The site on this target, a DUF4488 domain-containing protein from Flavobacterium, posed a problem of mixed chemistry. Its strands exposed aliphatic and aromatic side chains that a partner could shield from water, but among and around them lay hydroxyls and charges, which are costly to bury without a polar partner.

Target sequence: MNFTKNIFIGILFLYITTMSSQTTTSYLETNIQQHIVNKYWSNEAGTTGKVVLYFGQNQLSTYINQKKFGSGNYYFTNISCNDSSSIFDNSKIGNSSSGNYIKTDRYCYLIEISTNLQQIRMKKSYDNKWQTFYLLNNPNLPN

Starting sequence of the 90-residue minibinder: KSIKKLVNAIKKLIEILEDDADDDDDDKDDSKEVKKELKEIKKMLKKVDSPSDALKALGKLGEVAGKSPSKSSRRSIRRALFDALEDFIL

Modelled complex:
């Protein structure tokens, strides 16, 4: 009992220490569009990852394994997409309004940028899990 | 299962690209290369056991989509690939 108790306490302490050594990233929700568009965002820090996002003027373009993959129309909006009546508005393509929602034909995402402007995070508006993407400087990716 | 649905979506996209390549009346090297690459992707799909395997297959499919002879087909496939990325990756 005492041996197992001490080992369990030691494992729990290591777990807590690991969690407390993690850095916390602060995110912005306003005036973010200008820092996100016309830039490449990798799913891996410090390298061109397996998934890269490029927010163009009219289309969100994607890359898988450094090859152009898919693209779709999108816009930024300040209108919450948690409402099931959220409809894609073709007139907003290339004419984004301010806000931290991304609307595509089929989905609504919440999007935020870190205060140092080096990371974004996205999730579907109804999802609980964020995905993080990291700014790529001068990637060699086809446009 | 999520991986199975993704593999099935890739198979449907392959069929679209195969139909486009078969409809090409010109027997050019580009059409033959597209058919060869699609055959390689089909082989990859038989070995898919993880999300990483599926990502490799998707990457090759995106590359092949850019080689499709029809501009209309390329746009349609690019949109379908984007839809798949939204469903299974984002």
């Amino acid at each position: 009992m005492n041996f197992t108790k001490n080992i369990f306490i030691g494992i729990l302490f290591l777990y807590i220490t690991t969690m407390s050594s993690q850095t916390t990233t602060s995110y912005l929700e306003t005036n973010i569009q200008q820092h996100i568009v016309n830039k490449y965002w990798s799913n891996e820090a410090g390298t061109t990852g397996k998934v890269v996002l490029y927010f163009g003027q009219n289309q969100l373009s994607t890359y898988i394994n450094q090859k152009k993959f898919g693209s779709g129309n999108y816009y930024f909006t300040n209108i919450s997409c948690n409402d099931s009546s959220s409809i894609f508005d073709n007139s907003k393509i290339g004419n984004s309004s301010s806000g931290n929602y991304i609307k595509t034909d089929r989905y609504c995402y919440l999007i935020e940028i870190s205060t140092n402007l080096q990371q974004i995070r996205m999730k579907k508006s109804y999802d609980n899990k964020w995905q993080t993407f990291y700014l790529l400087n001068n990637p060699n990716l086809p446009n | 299962k999520s991986i199975k649905k993704l593999v099935n979506a890739i198979k449907k996209l392959i069929e679209i690209l195969e139909d486009d390549a078969d409809d090409d009346d010109d027997d050019k090297d580009d059409s033959k290369e597209v058919k060869k690459e699609l055959k390689e992707i089909k082989k990859m799909l038989k070995k898919v056991d993880s999300p990483s395997d599926a990502l490799k297959a998707l990457g090759k499919l995106g590359e092949v989509a850019g080689k499709s002879p029809s501009k209309s087909s390329r746009r349609s496939i690019r949109r379908a690939l984007f839809d798949a990325l939204e469903d299974f990756i984002l």

All structures and binding changes here were computed by prediction, and none was measured at the bench. The binder met the target mainly through helix 3 (around positions 52 to 63), helix 4 (around 78 to 89) and its terminal residue. Every swap was in the binder and was made on the running best, initially the starting design.

The first mutant was L55V+L81V+L85F+E86I. Leu55 had touched target Lys50 and Ile64, Leu81 target Phe69, and Leu85 target Thr62, Ile64 and Phe69, while Glu86 hydrogen-bonded to target Thr104 and Tyr109. It was predicted to bind far more weakly. Phe85 reached target Val51, but the binder shifted, Val55 lost target Lys50, and Ile86 made no hydrogen bonds. Removing a carboxylate from its hydroxyl partners was one likely cost.

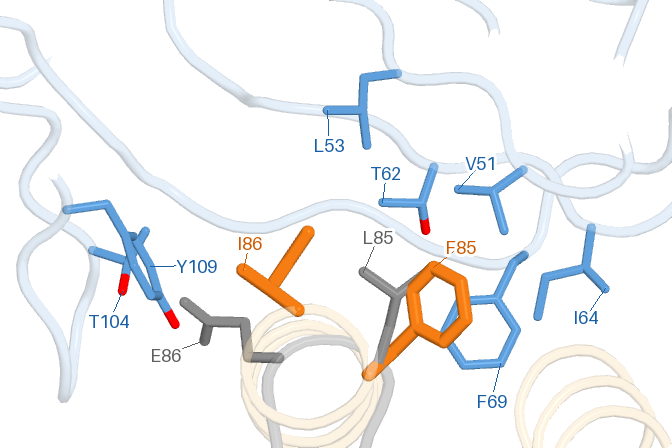
E86I and L85F near target Val51, Thr62, Phe69, Thr104 and Tyr109, with old side chains gray, new ones orange and target residues blue. Dashes in these pictures mark polar contacts in a single prediction; only those that persist from model to model count as bonds in the text.

In K1S+I16V+D20I+L85F, only Leu85 had held steady contacts, with target Thr62, Ile64 and Phe69. The modelled interface improved, and all four swaps were carried forward. Phe85 kept those partners and added target Val51 and Leu53, while binder Glu63 gained a salt bridge to target Lys67. The larger ring probably covered the nonpolar patch better, although the other swaps could have acted through the fold. The previous mutant had also carried L85F, so the ring alone did not guarantee a gain.

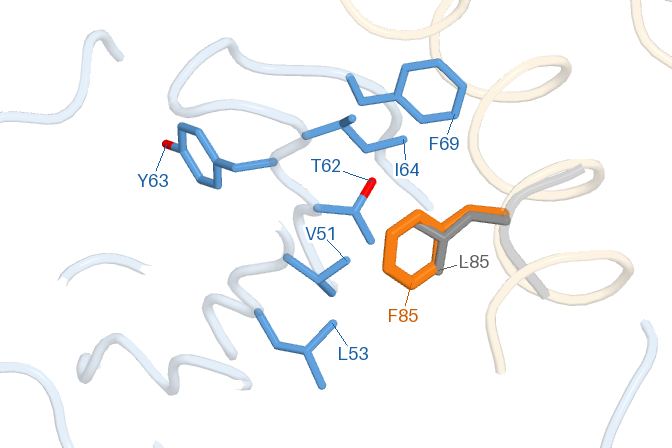
L85F among target Val51, Leu53, Thr62, Ile64 and Phe69.

Next came L58F+R78W+F82G+E86V. Leu58 had rested on target Ile64 and Phe69, Arg78 had bonded to the target backbone, Phe82 had lain across target Leu60, Thr62 and Gly70 to Gly72, and Glu86 had bonded to target Thr104 and Tyr109. Predicted binding weakened sharply, with no reliable placement of the binder. Glycine presumably removed a broad packing surface and loosened the helix.

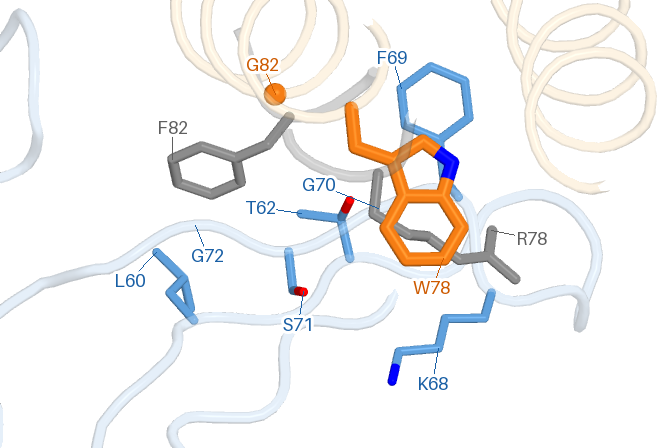
R78W and F82G near target Leu60, Thr62 and Lys68 to Gly72.

R78S+L81M+F85T+E86Y replaced Arg78, bonded to the backbone of target Lys68 and Phe69, the Leu81 and Phe85 that flanked target Phe69, and the hydrogen-bonding Glu86. The modelled interface deteriorated badly, and the binder's position became uncertain. Threonine was probably too small and polar to replace the ring, and tyrosine a poor substitute for a carboxylate.

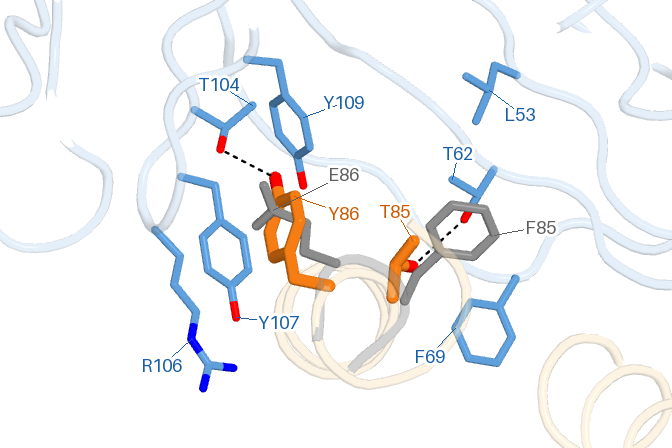
E86Y and F85T near target Leu53, Thr62, Phe69, Thr104 and Tyr109.

K56Q+L61M+R78Q+R79E altered Arg78, with its backbone partners, and three residues that only grazed the target: Lys56 at Asn65, Leu61 at Phe69 and Arg79 at Ser71. This mutant was predicted to bind more weakly. Gln78 kept only a backbone-to-backbone bond with target Ser71, Met61 made no steady contact, and Gln56 and Glu79 stayed marginal. These small changes did not identify a clear cause.

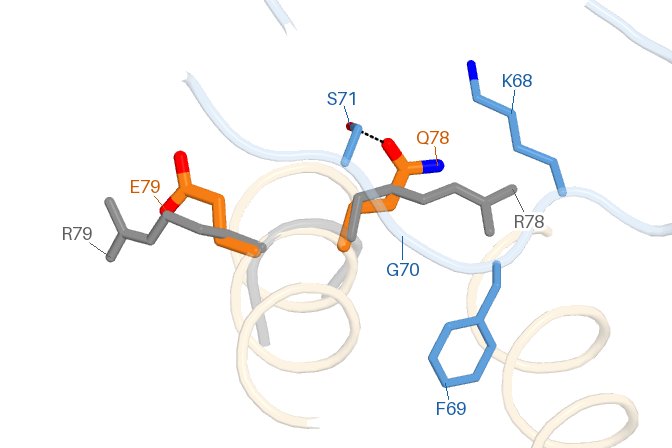
R78Q and R79E beside target Lys68, Phe69, Gly70 and Ser71.

In L55V+R78V+D83L+L90A, the outgoing Leu55 had touched target Ile64, Arg78 the target backbone, Asp83 target Arg106 through a salt bridge, and Leu90 target Tyr109 and Phe133. Much weaker binding was predicted, and no dependable complex emerged. Shortening both leucines may have sacrificed packing, and valine is also poor at forming helices.

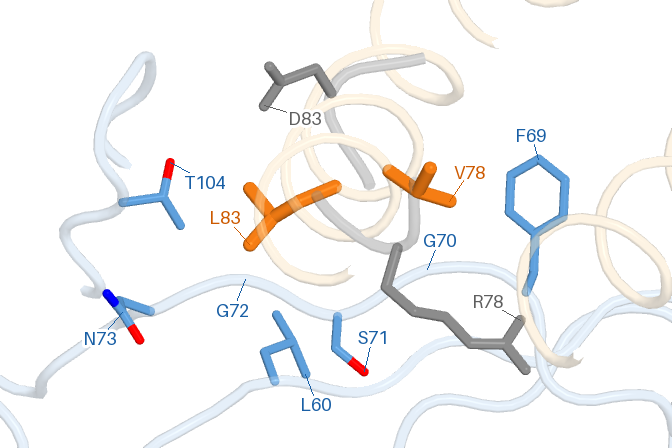
D83L and R78V, overlaid on the earlier design's pose, near target Phe69 to Asn73 and Thr104.

L58M+F85Y+I89K+L90I addressed nonpolar contacts: Leu58 on target Ile64 and Phe69, Phe85 on the patch around them, Ile89 on target Val51 and Ile64, and Leu90 on target Tyr109 and Phe133. The modelled interface deteriorated severely, leaving no trustworthy pose. A hydroxyl and a charge would both be expensive to bury against these greasy partners.

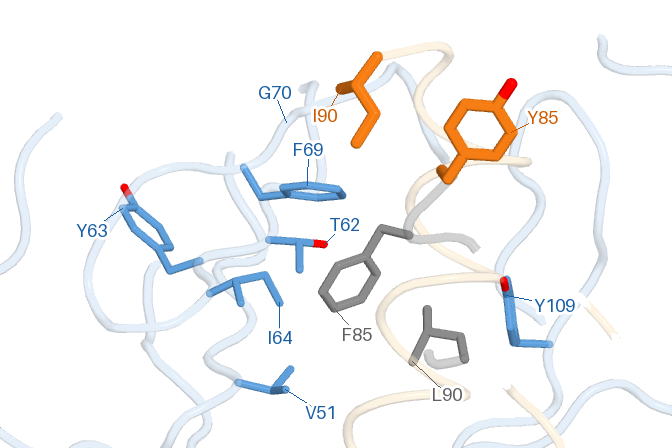
F85Y and L90I near target Val51, Thr62, Ile64, Phe69 and Tyr109.

Before G59W+R79L+F82H+D87Y, Gly59 and Arg79 had only brushed the target, Phe82 had covered target Gly70 to Gly72, and Asp87 had paired with target Arg106 and Tyr107. The mutant was predicted to bind far more weakly and could not be placed with confidence. Histidine's smaller, polar ring and the removal of a salt bridge were both plausible causes.

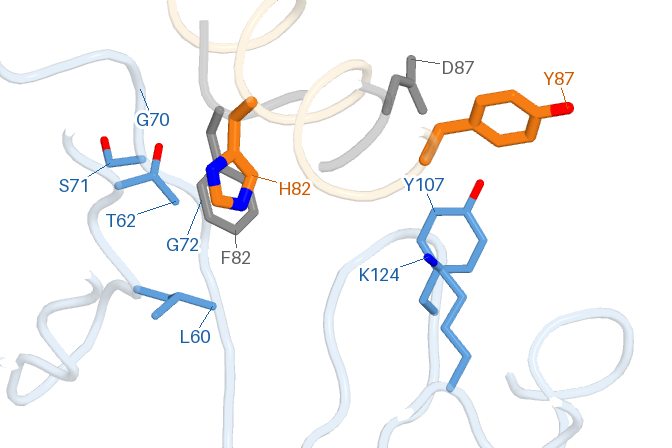
F82H and D87Y near target Leu60, Thr62, Gly70 to Gly72 and Tyr107.

K56D+R78S+D83Y+A84I replaced Lys56, which skimmed target Asn65, the backbone-binding Arg78, Asp83, salt-bridged to target Arg106, and Ala84, which had no steady contact. Tighter binding was predicted, and this mutant became the running best. Asp56 formed a salt bridge with target Lys50 and a hydrogen bond with target Asn65, and binder Ser52 also bonded to that lysine. Ser78 bonded to the backbone of target Ser71. Tyr83 lay against target Asp105 and Arg106, hydrogen-bonding to the aspartate, while Ile84 stayed clear of the target.

Reversing the charge near a target lysine plausibly helped, as did a neutral ring beside a loop bearing both charges, but no swap was isolated. Evidently Arg78 and the Asp83 salt bridge were dispensable in this setting.

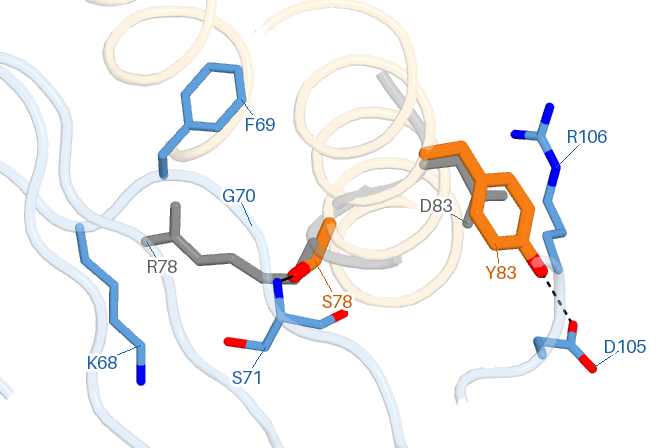
R78S and D83Y beside target Lys68 to Ser71, Asp105 and Arg106.

S52P+Y83I+E86K+L90E removed Ser52 from target Lys50, Tyr83 from target Asp105, Glu86 from target Thr104 and Tyr109, and Leu90 from target Tyr109 and Phe133. The modelled interface deteriorated greatly, with no settled pose. Lys86 would have brought positive charge close to target Lys124, and Glu90 a charge to an aromatic surface.

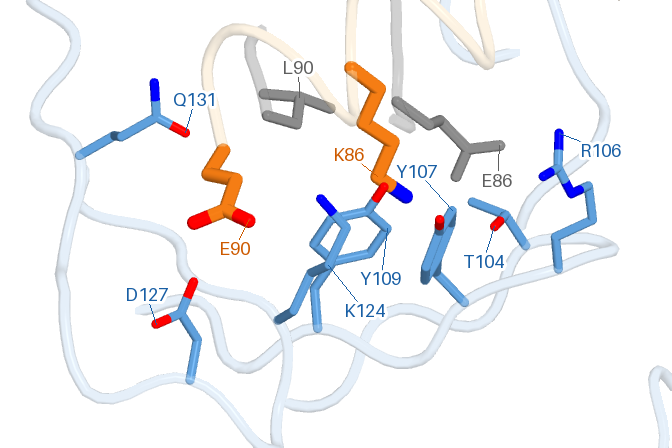
E86K and L90E, superposed on the earlier design's pose, near target Thr104, Tyr107, Tyr109 and Lys124.

In G62Y+E63A+F82L+L90Q, Gly62 had been barely within reach of target Phe69, Glu63 had paired with target Lys67, Phe82 had spanned target Leu60 to Thr62 and Gly70 to Gly72, and Leu90 had met target Tyr109 and Phe133. Predicted binding was much weaker. The binder moved, and Tyr62 packed along target Lys68 to Gly70, but Ala63 lost the salt bridge, Leu82 touched only target Phe69, and Gln90 turned to target Lys124. Leucine apparently could not reproduce the fit of a flat ring over glycines.

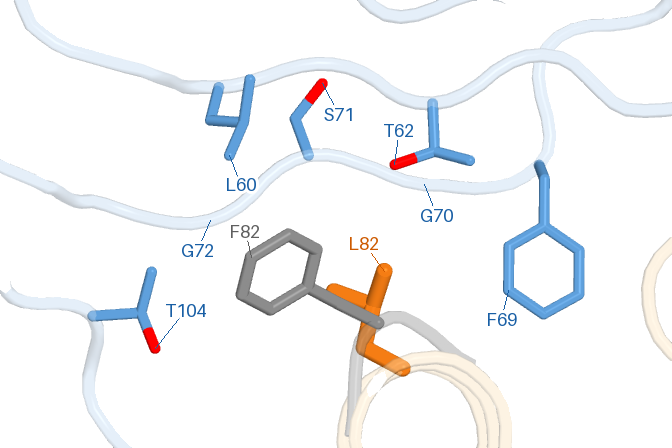
F82L near target Leu60, Thr62, Phe69 to Gly72 and Thr104.

F82S+F85Q+E86Q+L90H exchanged both phenylalanines lying on the target strands, the Glu86 bonded to target Thr104 and Tyr109, and the Leu90 against target Phe133. The modelled interface deteriorated drastically and no pose was convincing, most likely because polar side chains had replaced so much nonpolar surface.

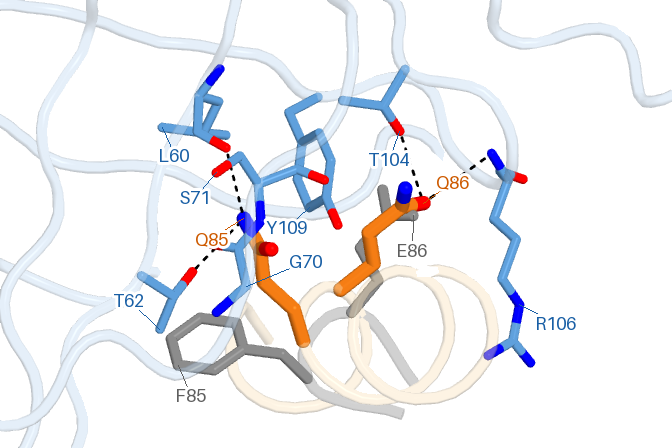
E86Q and F85Q near target Leu60, Thr62, Thr104 and Tyr109.

S52D+F82Y+E86D+L90R changed the residues facing target Lys50, Gly70 to Gly72, Thr104 and Phe133, respectively. It was predicted to bind much more weakly, without a well-defined complex. Tyrosine's hydroxyl may have lacked room and aspartate may have been too short, but the charge at position 90 could equally have been responsible.

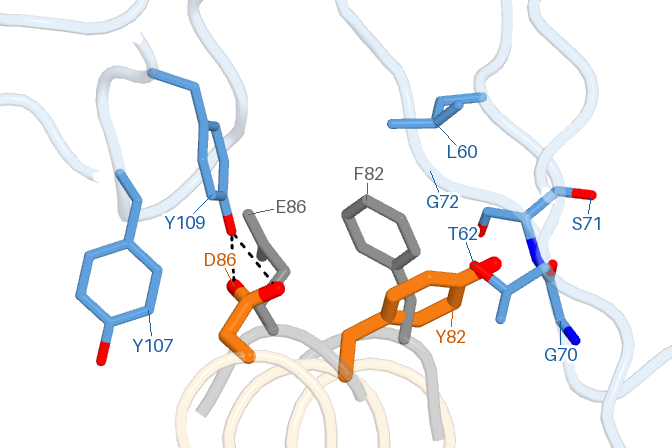
F82Y and E86D near target Leu60, Thr62, Gly70 to Gly72 and Tyr109.

With S52A+L58T+E86H+L90I, the contacts at stake were Ser52 to target Lys50, Leu58 to target Ile64 and Phe69, Glu86 to target Thr104 and Tyr109, and Leu90 to target Tyr109 and Phe133. The modelled interface deteriorated markedly. Thr58 kept its partners, but Ala52 lost its bond, His86 held target Tyr109 without Thr104, and Ile90 traded target Phe133 for Gln131. Even the unchanged Phe82 lost target Leu60, Thr62 and Gly70, suggesting that its fit depended on its neighbors.

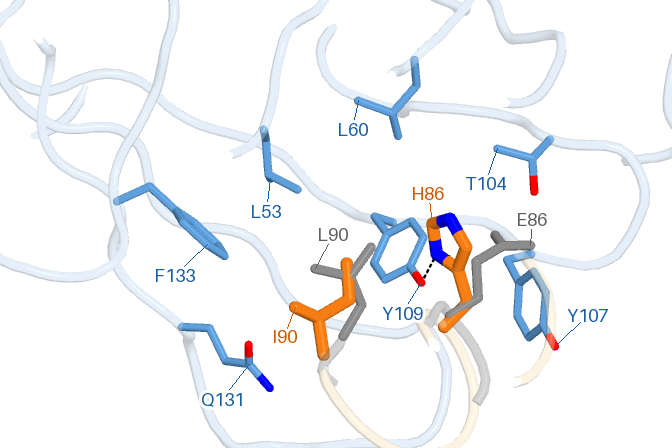
E86H and L90I near target Thr104, Tyr107, Tyr109, Gln131 and Phe133.

L55F+R79Y+F85E+D87E replaced Leu55, by then on target Lys50 and Val51, the peripheral Arg79, Phe85 on the nonpolar patch, and Asp87 at target Arg106 and Tyr107. The prediction was for far weaker binding, with the placement unresolved. A carboxylate among the target's nonpolar side chains was the likeliest problem.

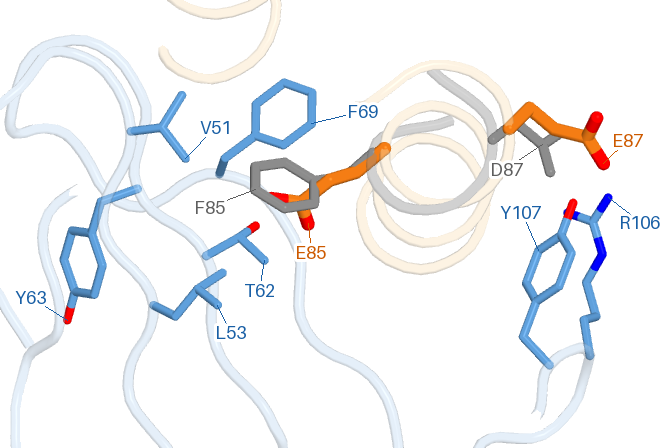
F85E and D87E, laid onto the earlier design's pose, near target Val51, Leu53, Phe69, Arg106 and Tyr107.

In R79A+Y83R+F85Y+L90Q, Arg79 had contributed little contact, Tyr83 had lain on target Asp105 and Arg106, Phe85 on target Ile64 and its neighbors, and Leu90 on target Tyr109 and Phe133. The modelled interface deteriorated steeply. Arg83 gained a salt bridge to target Asp105 but approached the like charge of target Arg106. Tyr85 lost target Ile64, Gln90 again went to target Lys124, and binder Ile89 left target Val51. The new ion pair seemingly could not offset repulsion and poorer packing.

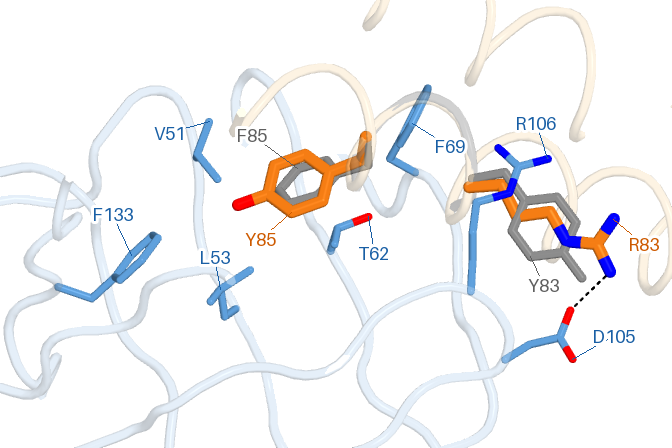
F85Y and Y83R near target Val51, Leu53, Phe69, Asp105 and Arg106.

L58Y+L81F+D87W+I89T substituted both leucines against target Phe69, the Asp87 paired with target Arg106, and the Ile89 on target Val51. It was predicted to bind far more weakly, and no credible pose was found. Two new rings may have crowded target Phe69, while tryptophan could not form the salt bridge.

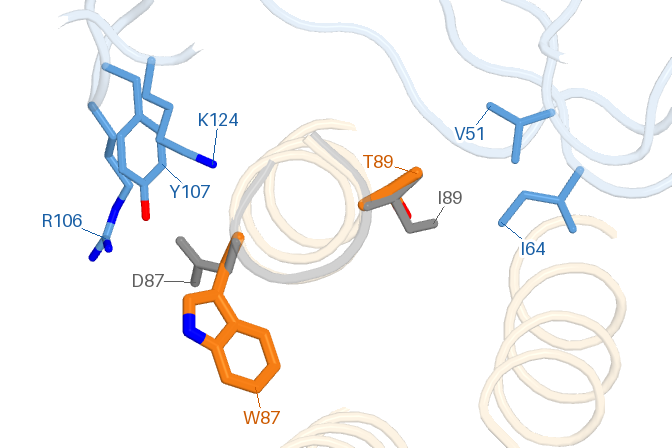
I89T and D87W near target Val51, Ile64, Arg106, Tyr107 and Lys124.

L55Q+Y83W+F85V+E86K changed Leu55 and Phe85, both touching target Val51, along with Tyr83 at target Asp105 and Glu86 at target Thr104 and Tyr109. Predicted binding fell sharply and the pose was left in doubt. Valine probably underfilled the patch, and lysine could not accept glutamate's hydrogen bonds.

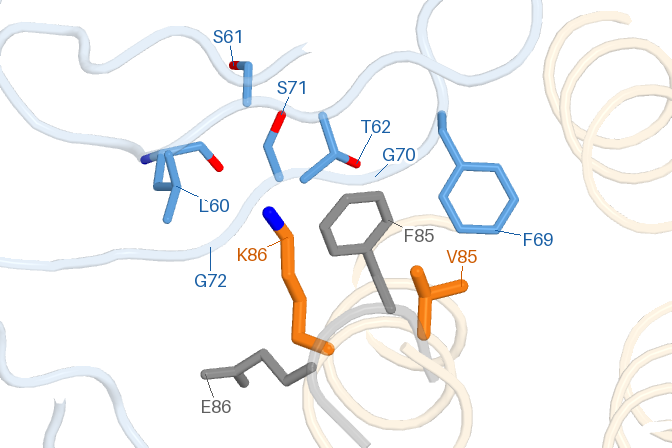
E86K and F85V, placed on the earlier design's pose, near target Leu60, Thr62 and Phe69 to Gly72.

In L58W+G62V+R79N+D87W, Leu58 had contacted target Ile64 and Phe69, Gly62 and Arg79 had been marginal, and Asp87 had held target Arg106 and Tyr107. The modelled interface deteriorated heavily. Trp58 retained only target Phe69, the other new residues made glancing contacts, and the binder shifted, breaking the links from Ser52 and Asp56 to target Lys50. Added bulk may have displaced helix 3.

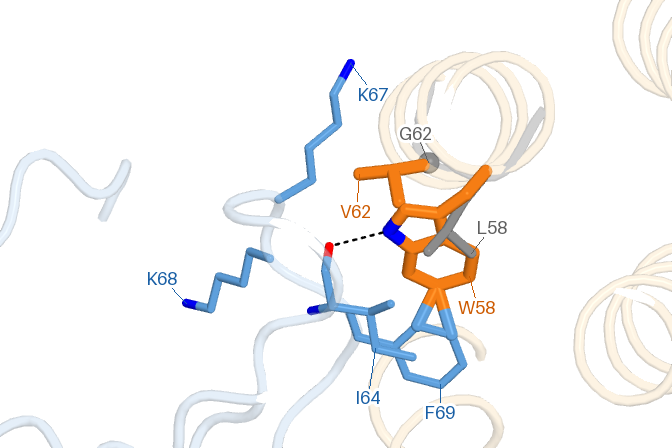
L58W and G62V near target Ile64, Lys67, Lys68 and Phe69, with the old binder laid onto the new pose.

The best design overall combined K1S+I16V+D20I+L85F with K56D+R78S+D83Y+A84I. It had a confidently modelled interface and was predicted to bind far more tightly than the starting design.

Final sequence: SSIKKLVNAIKKLIEVLEDIADDDDDDKDDSKEVKKELKEIKKMLKKVDSPSDALDALGKLGEVAGKSPSKSSRRSISRALFYIFEDFIL

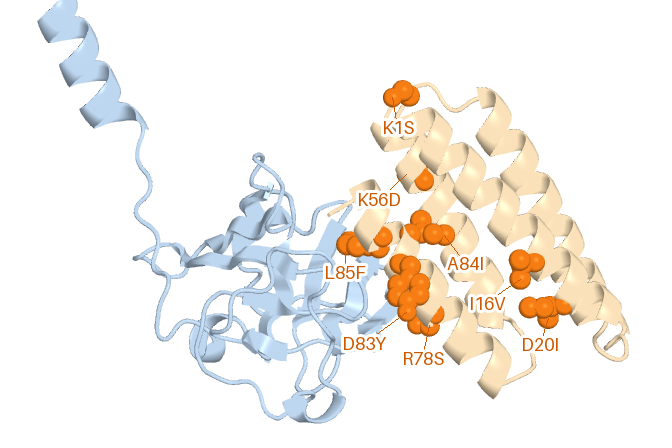
The final complex, with the target pale blue, the binder pale orange and side chains that differ from the start as orange spheres.

Because swaps always came in groups, the preferences at single positions remained inferences. The predictions favored a nonpolar core on helix 4: Phe82 over target Leu60, Thr62 and Gly70 to Gly72, and Phe85 over target Val51, Leu53, Ile64 and Phe69. Around it they favored aliphatic side chains of moderate size, namely Leu55, Leu58, Leu81 and Ile89, with Leu90 against target Tyr109 and Phe133.

At the rim, they favored matched polar partners: binder Glu86 for target Thr104 and Tyr109, Asp87 for target Arg106 and Tyr107, Ser52 and Asp56 for target Lys50, Glu63 for target Lys67, and Tyr83 for target Asp105, with a small serine sufficient at position 78. They disfavored designs that put small or polar residues, even tyrosine, at 82 or 85, added rings at 58 or 81, replaced Leu90, or removed, shortened or reversed the acid at 86.